# Fitting a nanobody to a bacterial polyketide cyclase

The nanobody covers a largely hydrophobic pocket between the strands and helices of a bacterial polyketide cyclase. Around it lies a rim with several acidic side chains and a phenylalanine-bearing loop. CDR3 reaches into the pocket, while CDR1 and CDR2 rest on the rim.

Target sequence: MMQVQHVSRYIHRSPSEVQAFAANPANLPQWAAGLAGSEVTRDGERWLATAPFGRVSIRFCADNPFGVMDHDVELEDGTLFHNPMRVVPNGEGSELTFTLFRQADMSDEQFAADRQAVENDLETLKALLEGPAATSES

Starting nanobody: EVQLVESGGGLVQPGGSLRLSCTASGMIYNINLMGWYRQAPGNQRELAATITSGGTTNYADSVKGRFTISRDKNTVYLQMNSLKPEDTAVYYCHLYRLSYLTVSDDYWGQGTQVTVSS

Modelled complex:
């Protein structure tokens, strides 16, 4: 059994808009700081992110109407992160949740720092979805 | 707090060899990339060699065949053979960790001087 933390953000957009953007792996470099500056390309059933940090493999769950955006990330040494990510209705907008499973050897301080970094990324995602780029003047 | 401790630099004649090492102090997990960058006076810092957590290596063209990177857990090594005056630079250790896809940190050493005297 692993210790878990759930982090969330309210986003003033419909759940379907949030899911369409956040579940598209090509958009990850825009909000996921770990992939900033990476090239994300499709490779069959998975996506590869390549940058100075090396290469990682990303696999999202199948398309669905339920707001499920769960994905797996695999490092070259076989280390696997399972990242449950969900969006549900909240009033006129959405609540997006990311679940962090604590790695076995991770200290309390490191887990808290990693949680904060994920929270910062969710704030970036919120800003992108709510920002002027989503607004049409015409 | 993590610190990178570098060693193995120094003065060597052309054609000689040096071995650099870099060890992270403290616990680091999910290290995805380790490597060495170098900077000669007046130049930009450039990649010399990197090694991924899976063992995949990458070398600058200027050092291929002469330099060998390897790692053992949180320690990275650079074996430098057939050294040339052009290899004179400060060599910096670099570690990159990635967690949950969305979390990234990088760490730099203070650098170790390598001087190849003509």
């Amino acid at each position: 059994m692993m210790q878990v933390q759930h982090v969330s953000r309210y986003i003033h957009r419909s759940p379907s808009e949030v899911q369409a953007f956040a579940a598209n792996p090509a958009n990850l470099p825009q909000w996921a700081a770990g992939l900033a500056g990476s090239e994300v390309t499709r490779d069959g059933e998975r996506w590869l992110a390549t940058a100075p940090f090396g290469r990682v493999s990303i696999r999202f769950c199948a398309d669905n109407p339920f707001g499920v955006m769960d994905h797996d990330v695999e490092l070259e040494d076989g280390t696997l992160f399972h990242n449950p990510m969900r969006v549900v209705p909240n009033g006129e907008g959405s609540e997006l949740t990311f679940t962090l499973f604590r790695q076995a050897d991770m200290s309390d301080e490191q887990f808290a720092a990693d949680r904060q970094a994920v929270e910062n990324d969710l704030e970036t995602l919120k800003a992108l979805l709510e920002g002027p780029a989503a607004t049409s003047e015409s | 707090e993590v610190q990178l401790v570098e060693s193995g630099g120094g003065l060597v004649q052309p054609g000689g060899s040096l071995r650099l090492s870099c060890t992270a102090s403290g616990m680091i997990y999910n290290i995805n990339l380790m490597g060495w960058y170098r900077q000669a006076p007046g130049n930009q810092r450039e990649l010399a060699a990197t090694i991924t957590s899976g063992g995949t290596t990458n070398y600058a063209d200027s050092v291929k065949g002469r330099f060998t990177i390897s790692r053992d857990k949180n320690t990275v090594y650079l074996q430098m053979n057939s050294l040339k005056p052009e290899d004179t630079a400060v060599y910096y250790c670099h570690l990159y960790r990635l967690s949950y896809l969305t979390v990234s940190d990088d760490y730099w050493g203070q650098g170790t001087q390598v001087t190849v005297s003509s």

Structures and outcomes here are computed rather than measured, with each effect coming from a comparison of predicted interfaces. Each variant is built on the best design so far, called the reference. Substitutions are always in the binder, which is numbered sequentially rather than by an antibody scheme.

## The CDR3 tip and the acidic rim

L101→H with T102→D, at the CDR3 tip, is predicted to weaken binding greatly. In the reference, binder L101 sits among the target's L28, L35, I58 and V73, while T102 lies against target W31, A32 and D121. The variant cannot be placed reliably. Plausibly, histidine is too polar for the leucine's site and aspartate is repelled by D121.

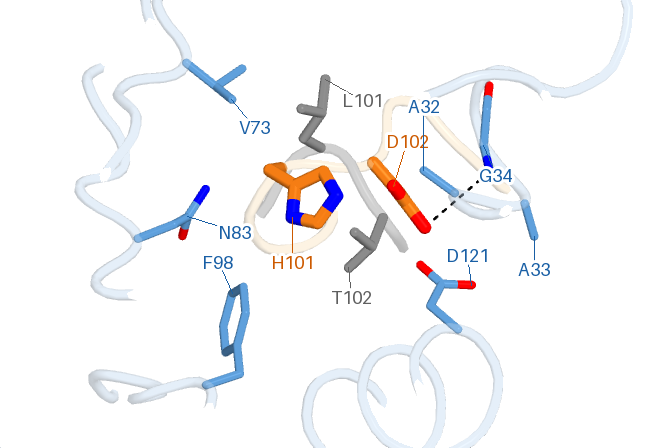
L101→H and T102→D near target A32, V73 and D121, with old side chains gray, new ones orange and target residues blue. Throughout, dashed lines are the polar contacts of just the one model drawn; only those that persist from model to model count as bonds in the text.

Combining T52→K and S53→E in CDR2 with S99→Y and V103→R in CDR3 sharply decreases predicted affinity. Binder T52, S53 and S99 originally hydrogen-bond to target E76, the D77 backbone and D114, respectively, and V103 touches target D114 and A117. No dependable pose emerges. All the replacements are bulkier, and the glutamate would bring negative charge to an acidic loop.

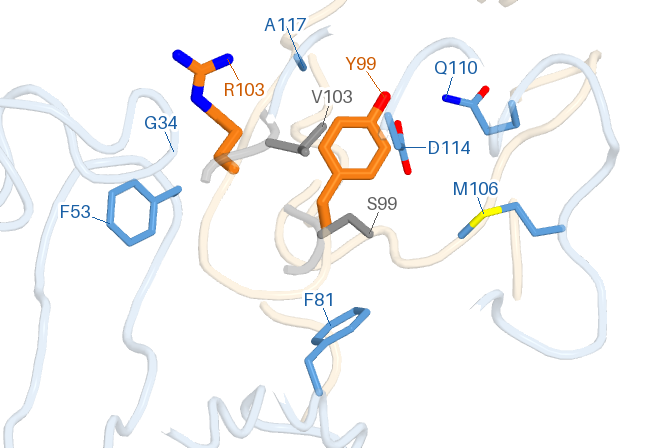
V103→R and S99→Y, overlaid on the reference pose, near target F81, D114 and A117.

With N30→M in CDR1 and S53→Y in CDR2, predicted binding is greatly reduced. Binder N30 normally rests on target F81, and S53 fits closely against target D77. A tyrosine may crowd that loop, but the variant's placement is too uncertain to tell.

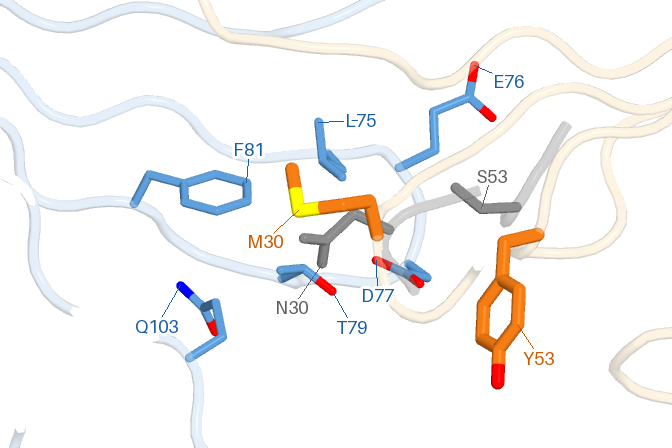
N30→M and S53→Y, overlaid on the reference pose, near target E76, D77 and F81.

Y29→P in CDR1 plus R97→N in CDR3 is predicted to diminish binding severely. Binder Y29 starts against target M106 and Q110, and R97 forms a salt bridge with target D114. There is no trustworthy model of the new contacts, but asparagine cannot supply that charge, and proline may distort CDR1.

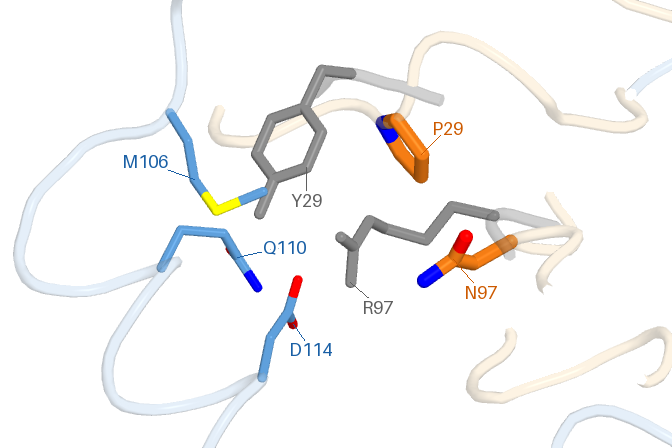
Y29→P and R97→N, overlaid on the reference pose, beside target M106, Q110 and D114.

Pairing S53→N with L101→F decreases predicted affinity. The asparagine still touches target D77 but loses the hydrogen bond to its backbone. The phenylalanine gives up target I58 and reaches W31, A32 and H71, while the neighboring binder Y100 loses packing against target F101 and D114. The ring may gain its contacts at its neighbor's expense, though the lost hydrogen bond could also matter.

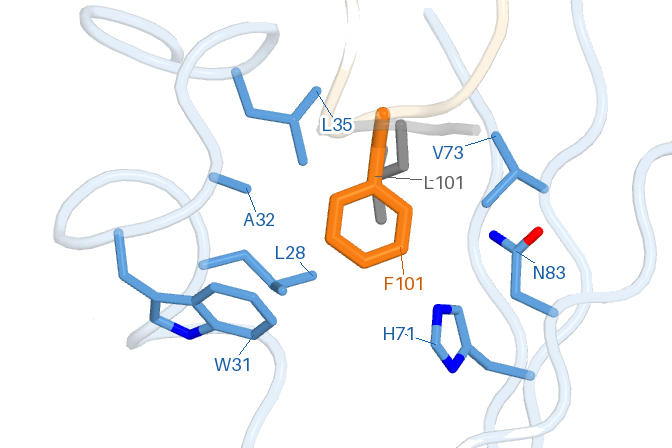
L101→F among target L28, W31, L35, H71 and V73.

## CDR1 and the flanks of CDR3

Y29→V together with S99→V is predicted to strengthen binding. Binder V29 keeps target M106 and trades Q110 for target D105, while the backbone of binder M27 now hydrogen-bonds to Q110. V99 replaces the serine's hydrogen bond with packing against target D114 and V118. Compact nonpolar groups may suit these edges, although neither substitution is tested alone. This variant becomes the reference.

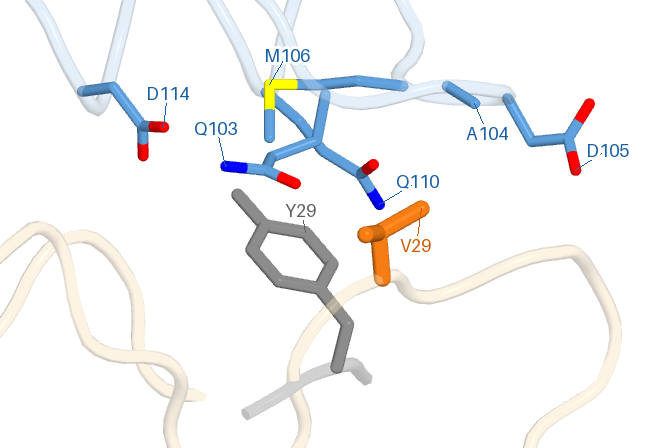
Y29→V beside target D105, M106 and Q110.

Adding M27→F in CDR1 and T56→N in CDR2 reduces predicted binding. Binder F27 retains the backbone bond to target Q110 and adds contact with target D105. However, N56 only grazes target E76, and the hydrogen bonds that binder T56 and T52 made to it disappear. A looser hold on E76 is a possible cause.

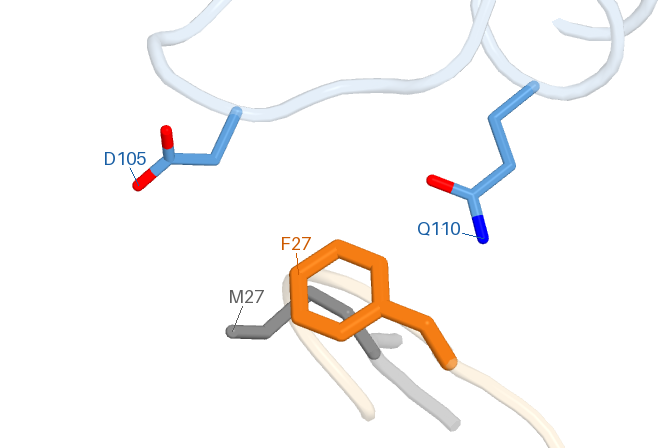
M27→F beside target D105 and Q110.

For V29→F with S104→T, predicted affinity decreases steeply. In the reference, V29 nestles against target D105 and M106, and S104 in CDR3 hydrogen-bonds to the side chain and backbone of target D114. The variant finds no convincing pose, perhaps because the added bulk fits poorly at one or both sites.

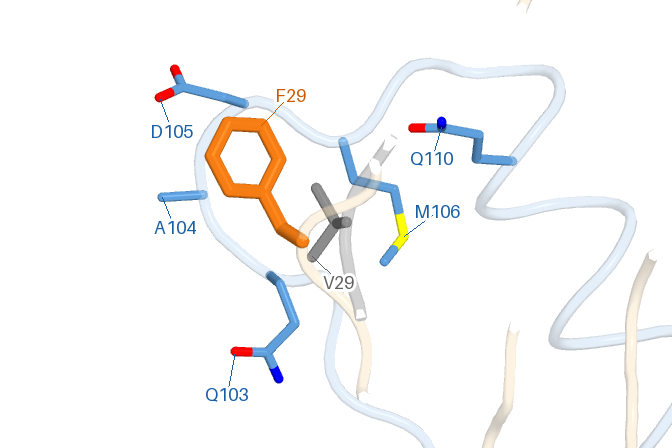
V29→F near target Q103, D105 and M106.

The combination of M27→F, T56→N, L98→F and S104→A is predicted to boost binding. Where binder L98 touched only target F53, the new ring spans G34, L35, F53, V56 and L75. A104 gives up the serine's bonds to target D114, and binder F27 and N56 make only marginal contact.

Since M27→F and T56→N were unfavorable as a pair, the gain points to the CDR3 substitutions, most plausibly the ring filling a hydrophobic patch. All four are carried forward.

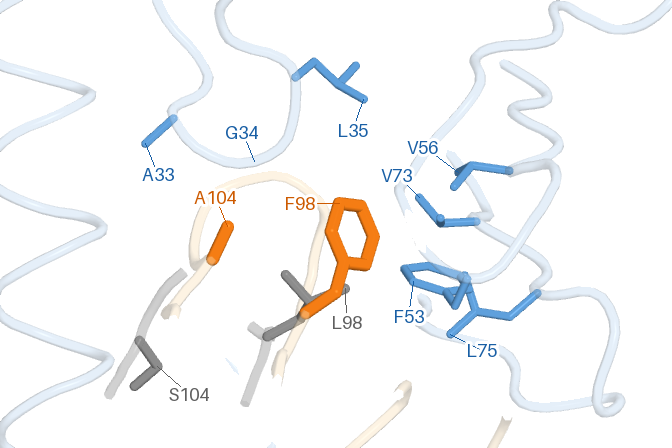
L98→F and S104→A with target G34, L35, F53, V56 and L75.

## Around the target's F53 loop

Introducing N30→G, L33→I, R97→G and F98→G is predicted to weaken binding drastically. In the reference, binder N30 touches target Q103, and L33 covers target P52 and F53. The new complex cannot be modelled with confidence. Glycine removes both the arginine that pairs with target D114 and the ring against F53, and probably makes CDR3 floppier too.

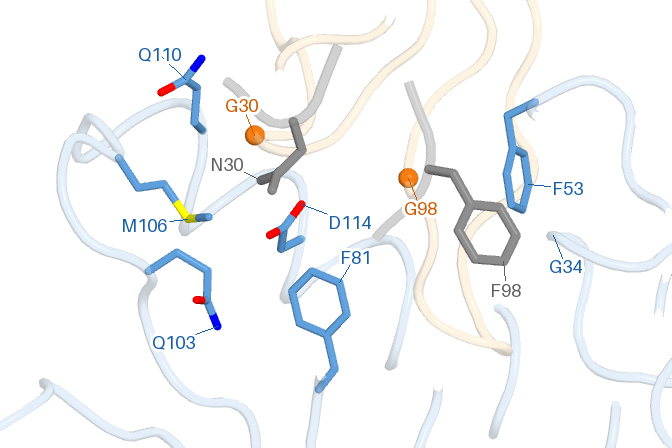
F98→G and N30→G with target G34, F53, F81 and Q103.

With Y96→W and V103→R in CDR3, predicted binding is much reduced. Binder W96 keeps the tyrosine's contacts with target P52 and F53 and adds a hydrogen bond to the P52 backbone. R103 turns packing against target D114 into a salt bridge. These local gains do not explain the result, though elsewhere binder V29 and N30 lose their hold on target D105, M106 and Q103.

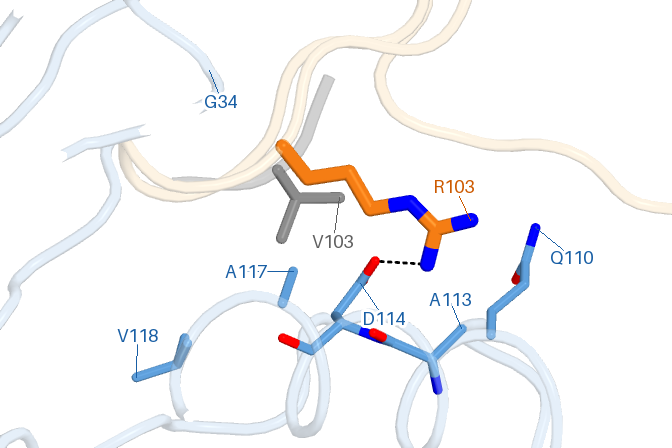
V103→R near target A113, D114 and A117.

L33→W in CDR1 and T52→L in CDR2 together decrease predicted affinity sharply. Both original residues lean on target F53. The tryptophan keeps that contact but loses target P52, and the leucine hardly reaches the target. Binder N32 and Y96 also lose contacts on this loop, suggesting that the larger side chains disturb a close fit.

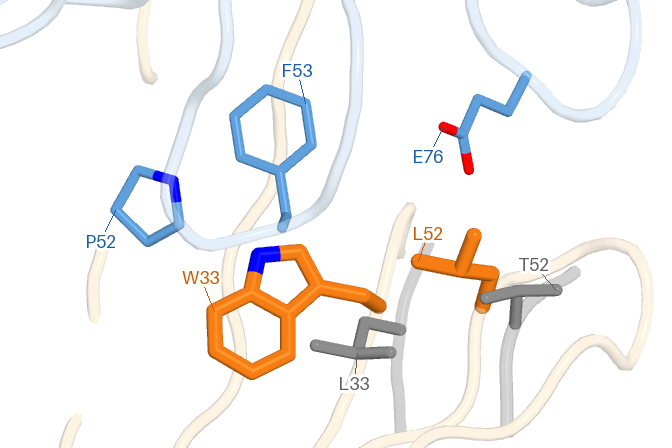
L33→W and T52→L beside target P52, F53 and E76.

## The pocket walls and the CDR2 turn

A variant carrying S53→K, G54→N, F98→V and Y100→I is predicted to diminish binding greatly. Binder S53 and G54 sit by target D77 in the reference. Y100 lies against target F81, L100, F101 and Q103 and hydrogen-bonds to the F101 backbone. Without a reliable pose the cause is uncertain, but replacing both rings with shorter branched groups would likely leave the pocket underfilled.

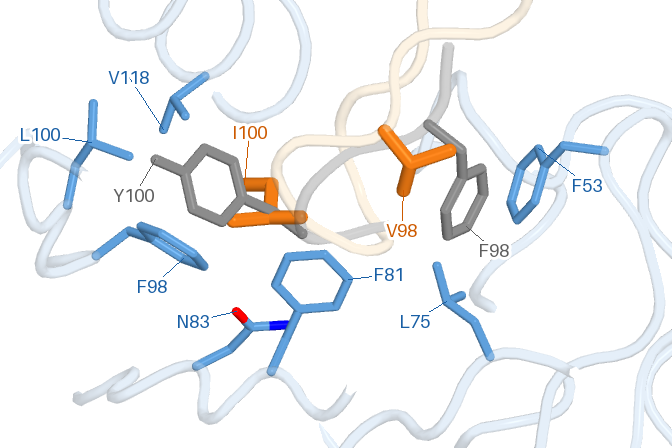
Y100→I and F98→V among target F53, L75, F81, N83 and L100.

When F98→I accompanies T102→S, predicted binding is strongly reduced. The isoleucine retains only target F53 from the patch that the ring covered. The serine hydrogen-bonds to target D121 and touches A117, but loses the threonine's contact with the target's own F98. The new polar bond apparently cannot offset the lost hydrophobic packing.

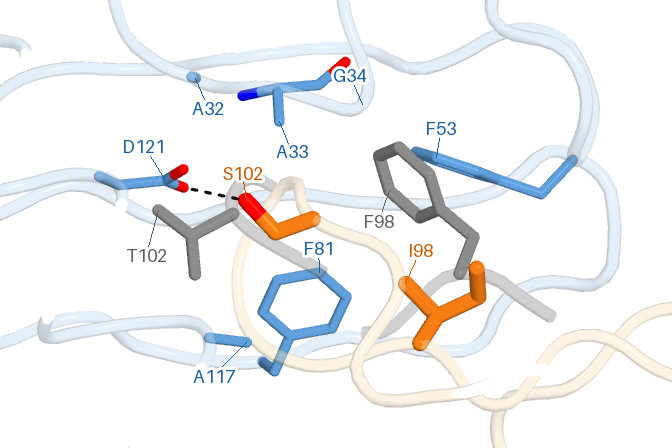
F98→I and T102→S with target G34, F53, A117 and D121.

G54→A with T102→F increases predicted affinity. Alanine rests against target E76 and D77, where glycine made almost no contact. Binder F102 keeps target F98 and D121 and also reaches W31, A32 and H71. Both seem to fill available space, the ring in aromatic surroundings, so their contributions cannot be separated. Both are kept.

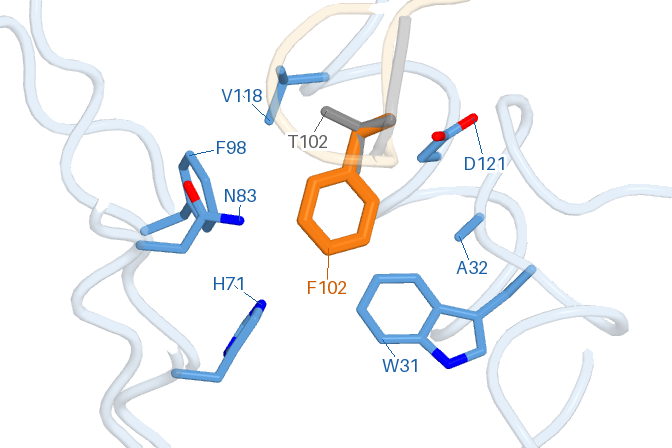
T102→F among target W31, A32, H71, F98 and D121.

## The whole interface

This last variant is the best overall, with predicted binding greatly improved over the start. It carries M27→F, Y29→V, G54→A, T56→N, L98→F, S99→V, T102→F and S104→A.

Final nanobody: EVQLVESGGGLVQPGGSLRLSCTASGFIVNINLMGWYRQAPGNQRELAATITSAGNTNYADSVKGRFTISRDKNTVYLQMNSLKPEDTAVYYCHLYRFVYLFVADDYWGQGTQVTVSS

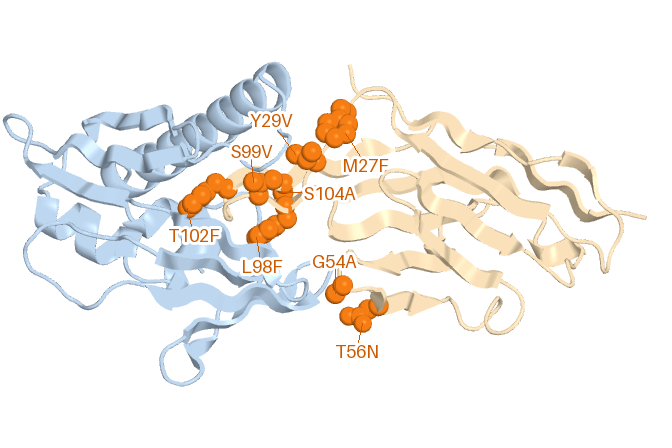
The final complex, with the target pale blue, the binder pale orange and side chains that differ from the start as orange spheres.

The predictions favor a hydrophobic, largely aromatic CDR3. Binder F98 covers the patch beside target F53, Y100 lies along target F81 and L100, L101 meets target L35, I58 and V73, and F102 sits by target W31 and H71. At the entrance, binder R97 supplies a positive charge for target D114.

On the rim, they favor modest side chains in the binder: valine at 29, 99 and 103, L33 and T52 against the target's F53 loop, and S53, A54 and N56 along target E76 and D77. In the final model, both S53 and N56 hydrogen-bond to that acidic loop.

They disfavor shrinking the CDR3 rings, putting polar or charged groups at the tip, removing R97, and enlarging binder positions 33, 52, 53 or 103, even when that creates a salt bridge. These cautions come from combined substitutions, so they are firmer as a pattern than as rules for single positions.